# Redesigning a minibinder against acetolactate synthase small subunit

The target is the acetolactate synthase small subunit from *Flavobacterium*.

Target sequence: MKQEYTITILTENQVSLISKIDIILARRKIKTESVTIHFEPIENLYKFSIVLIDGEIIIKNLVLQIRKTIGIIDVFASMRNEVIENEIALFKICFKKREIDFQIEKIVEKYKAKTILITKDFTVFEVSGRSEQLKHLVQELRNCNLIEFVKSGRISITKSNRENVLIYSN

Starting binder: EPFSLTVNFEKEKDGGPFARAYVAVLLAQRFPDASPEERERIKKKAEEIIKKYPDDREKAYEKLEELFQQ

A model of the two together, with the target as the first chain:
Amino acid sequence: MKQEYTITILTENQVSLISKIDIILARRKIKTESVTIHFEPIENLYKFSIVLIDGEIIIKNLVLQIRKTIGIIDVFASMRNEVIENEIALFKICFKKREIDFQIEKIVEKYKAKTILITKDFTVFEVSGRSEQLKHLVQELRNCNLIEFVKSGRISITKSNRENVLIYSN
Amino acid sequence: EPFSLTVNFEKEKDGGPFARAYVAVLLAQRFPDASPEERERIKKKAEEIIKKYPDDREKAYEKLEELFQQ
Repeated sequence: MKQEYTITILTENQVSLISKIDIILARRKIKTESVTIHFEPIENLYKFSIVLIDGEIIIKNLVLQIRKTIGIIDVFASMRNEVIENEIALFKICFKKREIDFQIEKIVEKYKAKTILITKDFTVFEVSGRSEQLKHLVQELRNCNLIEFVKSGRISITKSNRENVLIYSN
Repeated sequence: EPFSLTVNFEKEKDGGPFARAYVAVLLAQRFPDASPEERERIKKKAEEIIKKYPDDREKAYEKLEELFQQ
């Protein structure tokens, strides 16, 4: 049965490990849903977060193969319910009519948006949320004179008490 | 000051997300003082390489490394 997994990989600072991991995935014909690569300069490490939808056996074998690669400090798979994930979006709205202003107020309240900038021509908002929530947000904004929408990639952290990861958050 | 690089790619199957991260890291490490115009030129050359070898990841990375060794 296919499920969503997040593969967390902690590596030494060698750019060649990016290509080695890619080649492993490609040879196994594994498609990725999301890839986030974070370089932490203080600990001098890379952290990979790779989202996959596949069967448990395939994920286990992938993890074992990555673990054997020189330069890998740690690698493990987490199920969706074992991970906290978030994204950040900024969006810019042009206010032309009072009816649209009311719709925006409801969206801002629903998604807990923060007002970042107000000008006479537009307002910029910030929202944080899960990837699916931000997809719904974009759909709701279609009717509201959306000028610009930009979002970050997915970041994630495990719920488990794994202490081997030495990467800071800012 | 700590430097942090985060690269994220969507589900779209347009090219190699790992290869683009590889390029971003090499640009940051080997061309830290390059102008925005020079960085864009190098990115365009790298994109041509990534698209030229969609089924040969090892060849793509070999060519990318050659691009950045100059």

Every structure, contact and outcome described here is a model's prediction, not a laboratory measurement.

## Trial 1: p.Phe18Tyr, p.Gln29Leu

Both replacements fell in the binder's first helix. Phe18 sat among the target's Ile18, Ile21, Asp22, Leu25, Val35, Phe48 and Ile50. Gln29 made only marginal contact with the target's Asn13 and Tyr46.

The binder bearing p.Phe18Tyr and p.Gln29Leu was predicted to underperform the best design so far, so neither replacement was kept. Tyr18 no longer touched Ile21, Phe48 or Ile50, and Leu29 found no steady partner. A likely reason is that tyrosine's polar hydroxyl suits this largely nonpolar pocket poorly.

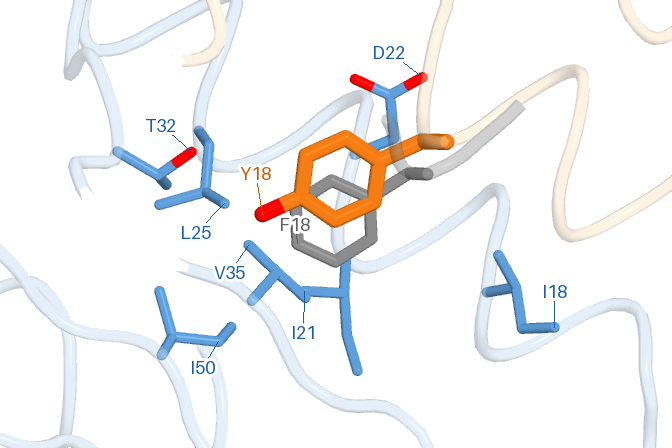
Close-up of p.Phe18Tyr, with the old side chain in gray, the new one in orange and target residues including Ile21, Val35 and Ile50 in blue. Throughout, dashed lines are the polar contacts of just the one model drawn; the text follows the consensus of the predictions, so the two can differ.

## Trial 2: p.Ser4Pro, p.Glu38Arg

Ser4, in the binder's N-terminal loop, hydrogen-bonded to the backbone of the target's Phe39. Glu38, in the second helix, had no steady contact with the target.

For the p.Ser4Pro, p.Glu38Arg variant, predicted binding to the target probably improved, and both replacements were carried forward. Pro4 exchanged the hydrogen bond for contact with the target's Pro41, while the binder's Phe3 lost its contact with Phe39. Arg38 still touched nothing steadily. The gain may reflect nonpolar contact between the two prolines, though the trial can't separate the replacements.

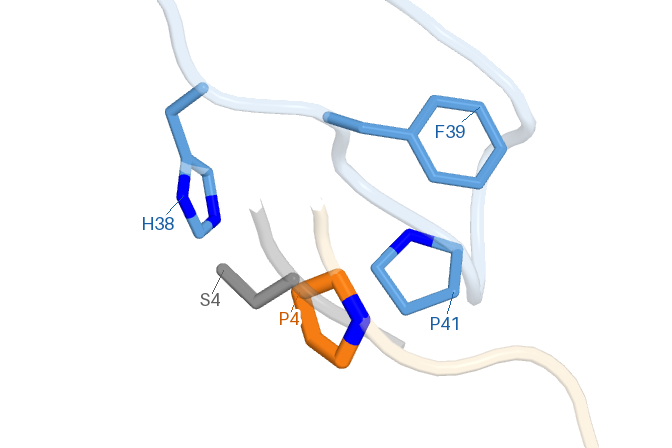
Close-up of p.Ser4Pro near the target's His38, Phe39 and Pro41.

## Trial 3: p.Asn8Phe, p.Glu10Gln, p.Glu12His, p.Phe18Tyr

Asn8 and Glu10 lay on the binder's first strand. Asn8 hydrogen-bonded with the target's Thr36 and rested against Gly153, and Glu10 formed a salt bridge with Lys151. Glu12, in the following loop, made slight contact with Thr32. Phe18 still filled the pocket described in trial 1.

Judged against the best design so far, this variant's modelled hold on the target was looser, and all four replacements were dropped. Phe8 touched Ser34, Ser152 and Gly153 but lost the hydrogen bond with Thr36. Gln10 lost the salt bridge, His12 gained a hydrogen bond with Thr32, and Tyr18 kept only Ile18, Asp22 and Val35. One plausible cost is the charge pairing with Lys151, since glutamine is neutral.

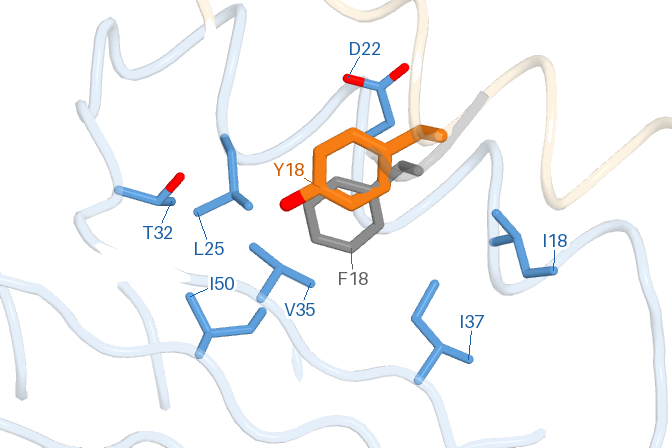
Close-up of p.Phe18Tyr beside target residues including Ile18, Asp22 and Val35.

## Trial 4: p.Val7Thr, p.Glu10Tyr

Val7 paired backbone to backbone with the target's Ile37 along the first strand. Glu10 held its salt bridge with Lys151.

The binder bearing p.Val7Thr and p.Glu10Tyr was predicted to perform much like the best design so far, and that earlier design was retained. Thr7 lost the pairing and made only faint contact with Val35, while Tyr10 had no steady contact. Nearby, Leu5 and Thr6 lost their hydrogen bonds and Pro4 left Pro41. The contacts don't explain why so many losses left the prediction level.

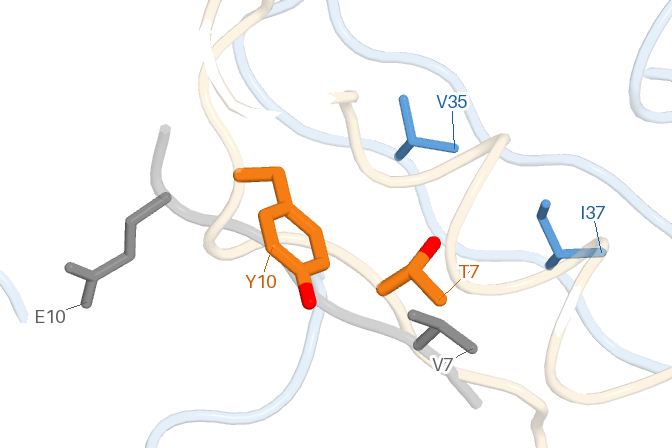
Close-up of p.Val7Thr and p.Glu10Tyr, with the old binder laid onto the new pose near the target's Val35 and Ile37.

## Trial 5: p.Leu5Tyr, p.Phe18Met

Leu5, in the N-terminal loop, paired through its backbone with the target's Phe39. Phe18 occupied its helix 1 pocket.

For the p.Leu5Tyr, p.Phe18Met variant, predicted binding to the target probably improved, and both replacements were carried forward. Tyr5 kept the backbone pairing, added a backbone hydrogen bond to His38, and reached Phe39 and Tyr46 with its side chain. Met18 touched fewer residues than phenylalanine had: Ile21, Asp22, Val35 and Ile50. Tyr5's wider contact is a reasonable explanation, but the trial doesn't isolate it from Met18, which at least kept the pocket nonpolar.

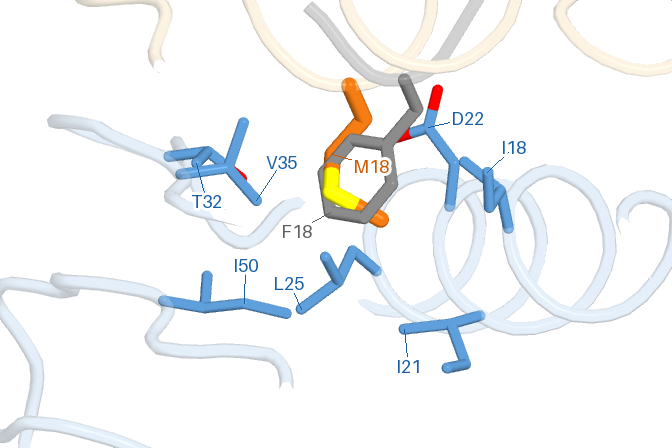
Close-up of p.Phe18Met among target residues including Ile21, Asp22, Val35 and Ile50.

## Trial 6: p.Pro2Leu, p.Tyr5Asn, p.Asn8His, p.Tyr22Phe

Pro2 leaned on the target's Pro41, and Tyr5 made the contacts just described. Asn8 now hydrogen-bonded to the backbone of Val35 and with Thr36, and touched Gly153. Tyr22, on helix 1, lay against Val15, Ile18 and Ser19.

Judged against the best design so far, this variant's modelled hold on the target was firmer, and all four replacements were carried forward. Leu2 lost steady contact. Asn5 kept its pairing with Phe39 and touched Pro41, but gave up Tyr46. His8 preserved Asn8's contacts and added Arg154, while Phe22 kept all three of tyrosine's neighbors. His8's larger side chain may have helped by reaching farther, though no single replacement can be credited.

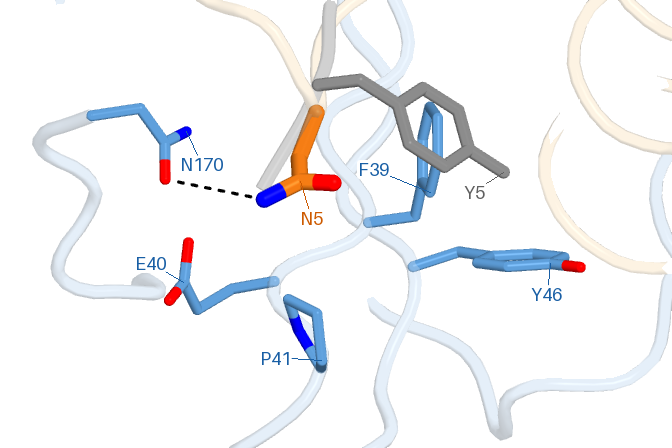
Close-up of p.Tyr5Asn near target residues including Phe39, Pro41 and Tyr46.

## Trial 7: p.Asn5Phe, p.Phe9Val, p.Phe22Met, p.Gln29Glu

Asn5 and Phe22 had the contacts given in trial 6. Phe9, on the first strand, paired through its backbone with the target's Val35. Gln29 now hydrogen-bonded with Asn13 and Tyr46 and also lay against Phe39 and Tyr46.

The binder bearing these four replacements was predicted to underperform the best design so far, and none was kept. Phe5 gained a backbone hydrogen bond to His38 but lost Pro41. Val9 retained its pairing, Met22 lost Ser19, and Glu29 kept only the hydrogen bond with Tyr46. The reduced contact at position 29 is one possible cause among several.

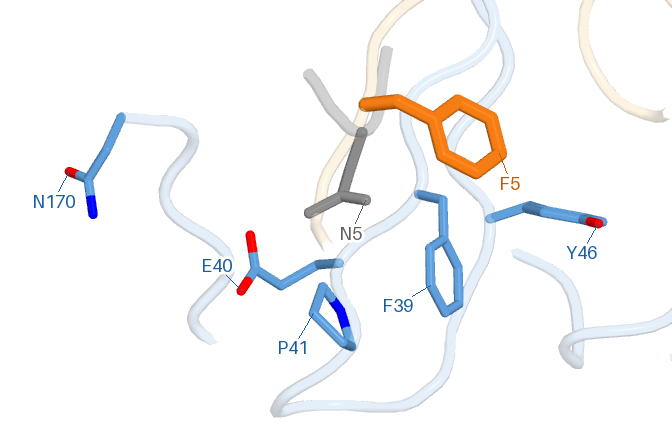
Close-up of p.Asn5Phe near target residues including Phe39, Pro41 and Tyr46.

## Trial 8: p.Phe3Ser, p.Glu10Asp, p.Ala21Asp, p.Phe22Thr

Phe3 had no steady contact. Glu10 touched the target's Ser34 but now lay close to the like-charged Glu87. On helix 1, Ala21 rested on Ile37 and Phe22 on Val15, Ile18 and Ser19.

For this variant, predicted binding to the target probably deteriorated, and by a wide margin; the earlier design stood. The model settled on no reliable placement, so there are no new contacts to interpret. Putting a charged aspartate where alanine had met nonpolar Ile37 is a likely contributor.

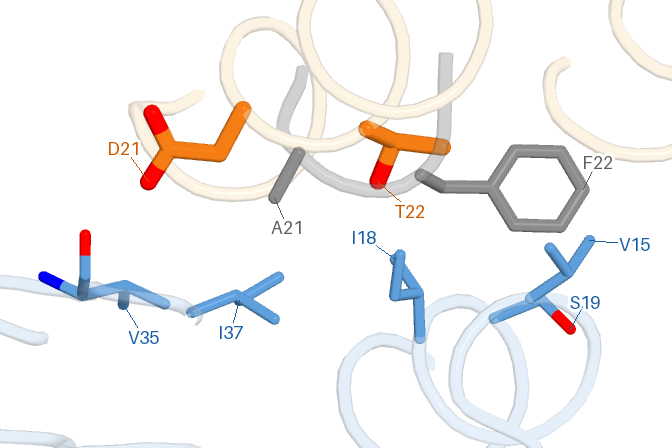
Close-up of p.Phe22Thr and p.Ala21Asp near the target's Val15, Ile18, Ser19, Val35 and Ile37.

## Trial 9: p.Asn5Thr, p.Thr6Val, p.Glu10Pro, p.Leu26Ile

Asn5 and Glu10 had the roles already described. Thr6, on the first strand, hydrogen-bonded with the target's His38 and lay against it. Leu26, on helix 1, touched Val15.

Judged against the best design so far, this variant's modelled hold on the target was much looser, and nothing was carried forward. Thr5 kept only the backbone pairing with Phe39, Val6 touched His38 without the hydrogen bond, and Pro10 made slight contact with Glu33 and Ser34. Ile26 still met Val15. Valine's side chain cannot hydrogen-bond, which may explain part of the loss.

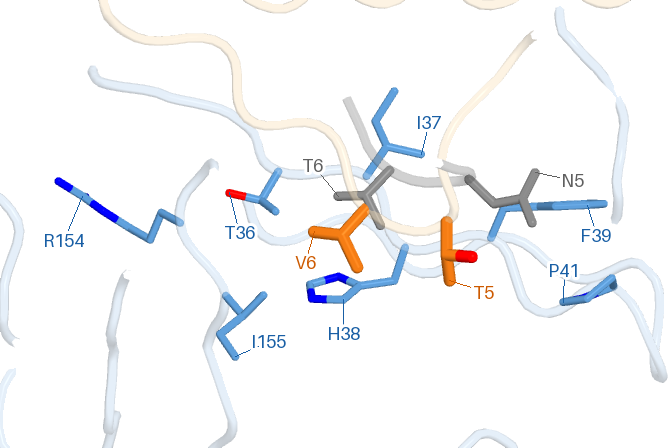
Close-up of p.Asn5Thr and p.Thr6Val near target residues including His38, Phe39 and Pro41.

## Trial 10: p.Pro17Asp, p.Glu58Asp

Pro17, at the start of helix 1, touched the target's Thr32 and Val35. Glu58, on helix 3, touched Ile23 and formed a salt bridge with Arg27.

The binder bearing p.Pro17Asp and p.Glu58Asp was predicted to fall far short of the best design so far, so both were dropped. Asp17 hydrogen-bonded with Thr32 and still touched Val35, and Asp58 kept both of glutamate's contacts. A charge beside nonpolar Val35 may be unfavorable, but the contacts don't account for so large a drop.

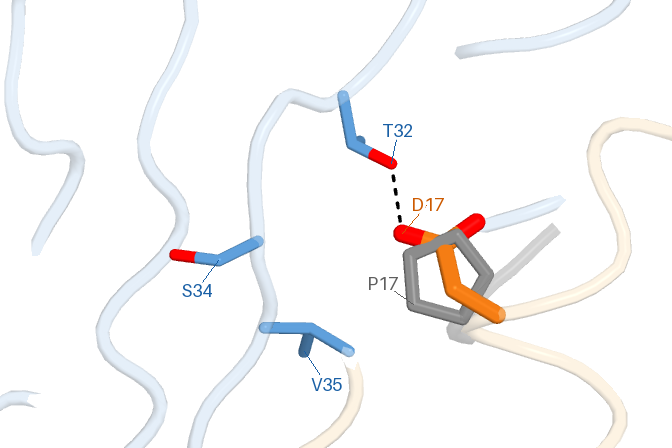
Close-up of p.Pro17Asp near the target's Thr32, Ser34 and Val35.

## Trial 11: p.Glu10Leu, p.Phe22Tyr

Glu10 touched the target's Ser34, near Glu87. Phe22 lay against Val15, Ile18 and Ser19.

For the p.Glu10Leu, p.Phe22Tyr variant, predicted binding to the target probably deteriorated sharply, and neither replacement was kept. Leu10 had no steady contact, whereas Tyr22 met the same three residues as phenylalanine. The added hydroxyl may be unwelcome beside Val15 and Ile18, but the contacts leave the size of the loss unexplained.

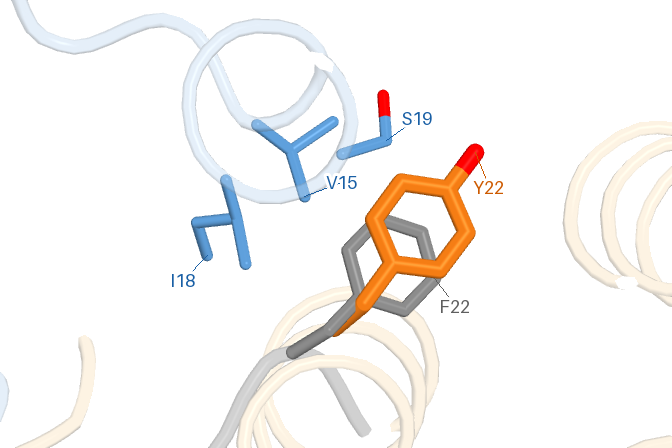
Close-up of p.Phe22Tyr near the target's Val15, Ile18 and Ser19.

## Trial 12: p.His8Tyr, p.Glu10Ser, p.Pro17Val, p.Arg57Asn

His8 hydrogen-bonded to the backbone of the target's Val35 and with Thr36, and touched Gly153 and Arg154. Glu10 and Pro17 were as before. Arg57, on helix 3, formed a salt bridge with Asp22 and also touched Ala26.

Judged against the best design so far, this variant's modelled hold on the target was much looser, and all four replacements were dropped. Tyr8 touched only Thr36, Ser10 made slight contact, Val17 kept Val35 but lost Thr32, and Asn57 kept only Ala26. Neutral asparagine cannot replace arginine's charge pairing with Asp22, a probable part of the cost.

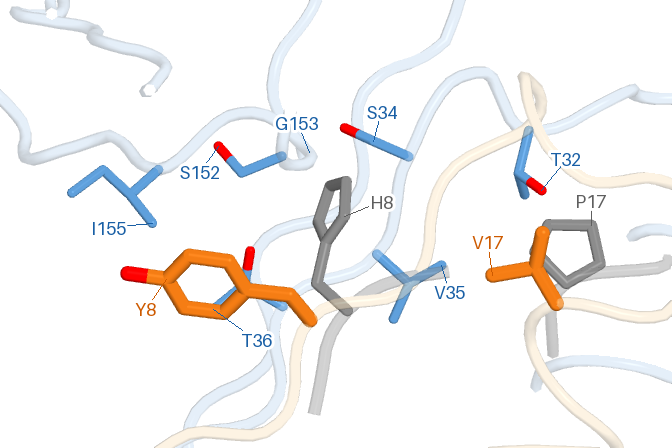
Close-up of p.His8Tyr and p.Pro17Val near target residues including Thr32, Val35, Thr36 and Gly153.

## Trial 13: p.His8Asn, p.Pro17Val

His8 and Pro17 had the contacts given above.

The binder bearing p.His8Asn and p.Pro17Val was predicted to fall far short of the best design so far, and neither was kept. Asn8 touched Thr36 and Gly153 and hydrogen-bonded to the backbone of Gly153, but lost Val35 and Arg154. Val17 again lost Thr32. Valine is uncharged, so charge alone cannot explain the losses seen with changes at position 17; proline's rigidity may matter there.

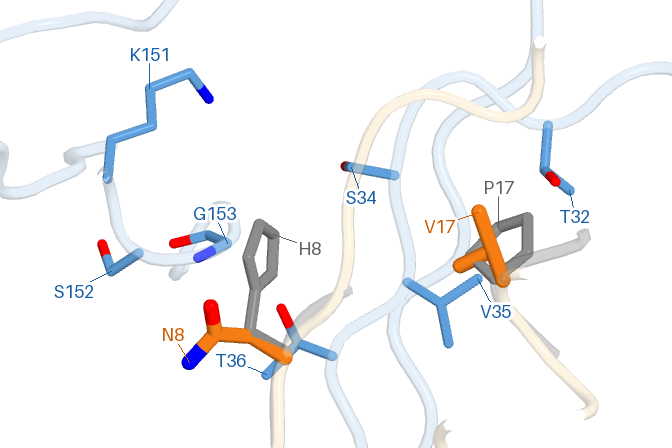
Close-up of p.His8Asn and p.Pro17Val near target residues including Thr32, Val35, Thr36 and Gly153.

## Trial 14: p.Thr6Ile, p.Val7Ile, p.Met18Tyr, p.Leu26Val

Thr6 bonded with the target's His38, Val7 paired with Ile37 and touched Phe39, and Leu26 met Val15. Met18 touched Ile21, Asp22, Val35, Phe48 and Ile50.

For this variant, predicted binding to the target probably deteriorated by a wide margin, and the earlier design stood. Ile6 lost the hydrogen bond, Ile7 kept its pairing but lost side-chain contact, and Val26 still met Val15. Tyr18 touched Asp22, Leu25 and Val35, losing three nonpolar neighbors. As in trials 1 and 3, tyrosine's polarity may be a poor match for the pocket.

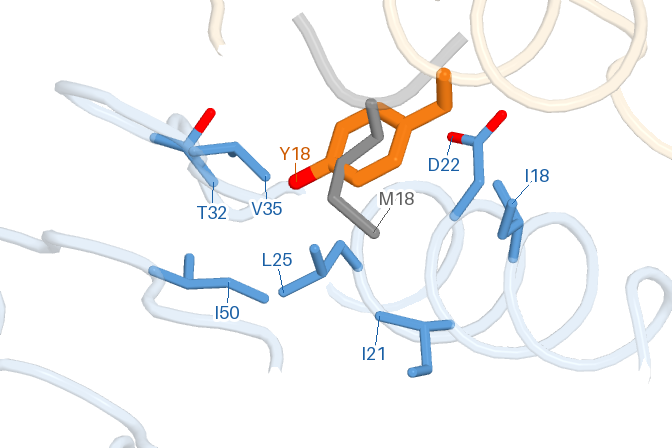
Close-up of p.Met18Tyr among target residues including Ile21, Asp22, Leu25, Val35 and Ile50.

## Trial 15: p.Thr6Tyr, p.Phe22Ile

Thr6 and Phe22 held their places against the target's His38 and the Val15, Ile18 and Ser19 patch.

Judged against the best design so far, this variant's modelled hold on the target was much looser, and neither replacement was kept. Tyr6 left His38 for Thr36 and Gly153, with a hydrogen bond to the backbone of Arg154. Ile22 lost Val15. Tyrosine's bulk probably prevented it from taking threonine's place.

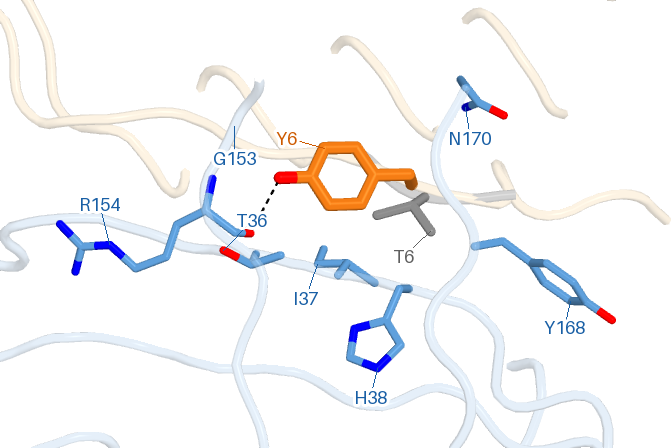
Close-up of p.Thr6Tyr near target residues including Thr36, His38, Gly153 and Arg154.

## Trial 16: p.His8Phe, p.Phe9Val, p.Met18Gly, p.Arg57Gly

His8, Met18 and Arg57 had the contacts already described, and Phe9 paired through its backbone with the target's Val35.

The binder bearing these four replacements was predicted to fall far short of the best design so far, and none was kept. The model gave no dependable placement, so new contacts can't be read. Glycine has no side chain with which to fill Met18's pocket or pair with Asp22, a likely contributor.

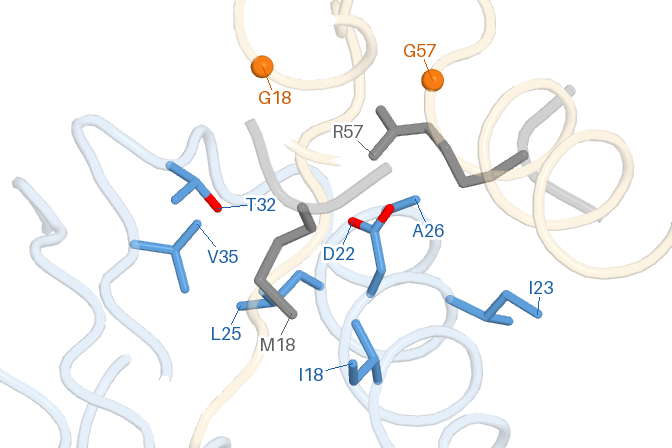
Close-up of p.Met18Gly and p.Arg57Gly, with the variant laid onto the earlier design's pose near target residues including Asp22, Ala26 and Val35.

## Trial 17: p.Lys11Arg, p.Pro17Phe

Lys11, in the loop after the first strand, formed a salt bridge and a backbone pairing with the target's Glu33. Pro17 touched Thr32 and Val35.

For the p.Lys11Arg, p.Pro17Phe variant, predicted binding to the target probably deteriorated sharply, and neither replacement was kept. Arg11 lost both bonds with Glu33, touched Thr32 and lay near the like-charged Lys31. Phe17 kept only Val35. Exchanging an attractive charge pairing for a repulsive neighbor is a plausible cause.

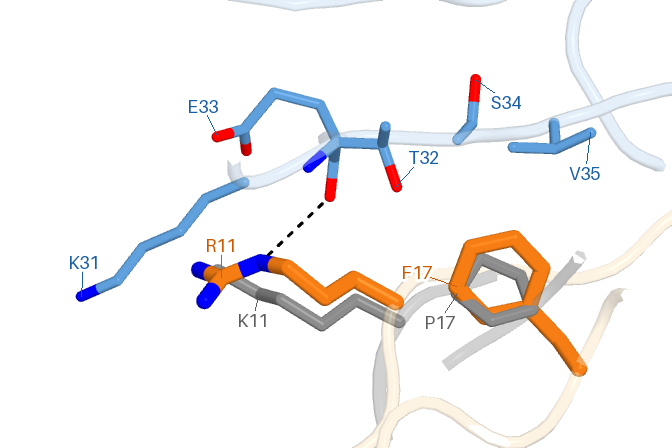
Close-up of p.Lys11Arg and p.Pro17Phe near the target's Lys31, Thr32, Glu33, Ser34 and Val35.

## The final design

The trial 6 variant remained the best overall, and was predicted to be far better than the start. It carries p.Pro2Leu, p.Ser4Pro, p.Leu5Asn, p.Asn8His, p.Phe18Met, p.Tyr22Phe and p.Glu38Arg.

Final binder: ELFPNTVHFEKEKDGGPMARAFVAVLLAQRFPDASPERRERIKKKAEEIIKKYPDDREKAYEKLEELFQQ

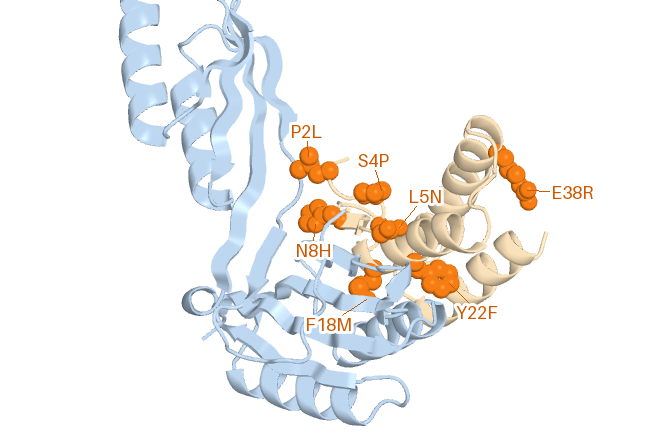
The whole final complex, with the target in pale blue, the binder in pale orange and the side chains that differ from the start as orange spheres.

## What this target wants from a binder

The predictions favor a nonpolar, flexible side chain at binder position 18, facing the target's Ile21, Val35, Phe48 and Ile50. Methionine served there; tyrosine appeared only in variants that lost ground, and glycine in one that lost its placement. At position 22, phenylalanine suits Val15 and Ile18. Tyrosine made the same contacts, so its disadvantage is less certain.

Along the first strand, the predictions favor threonine at 6, beside His38, and histidine at 8, reaching Val35, Thr36 and Arg154. At position 5, both tyrosine and asparagine appeared in improved designs, so the requirement is looser. Position 10 is unclear: most replacements accompanied losses, but tyrosine came with a tie.

Charge matters at the edges. The predictions favor lysine at 11 opposite Glu33, arginine at 57 opposite Asp22, and glutamate at 58 opposite Arg27. Proline at 17 is worth keeping: aspartate, valine and phenylalanine all accompanied large losses. The predictions also advise against a charge at position 21, against Ile37.

Most of these replacements were tested in groups, so these are leads to test singly, not settled rules.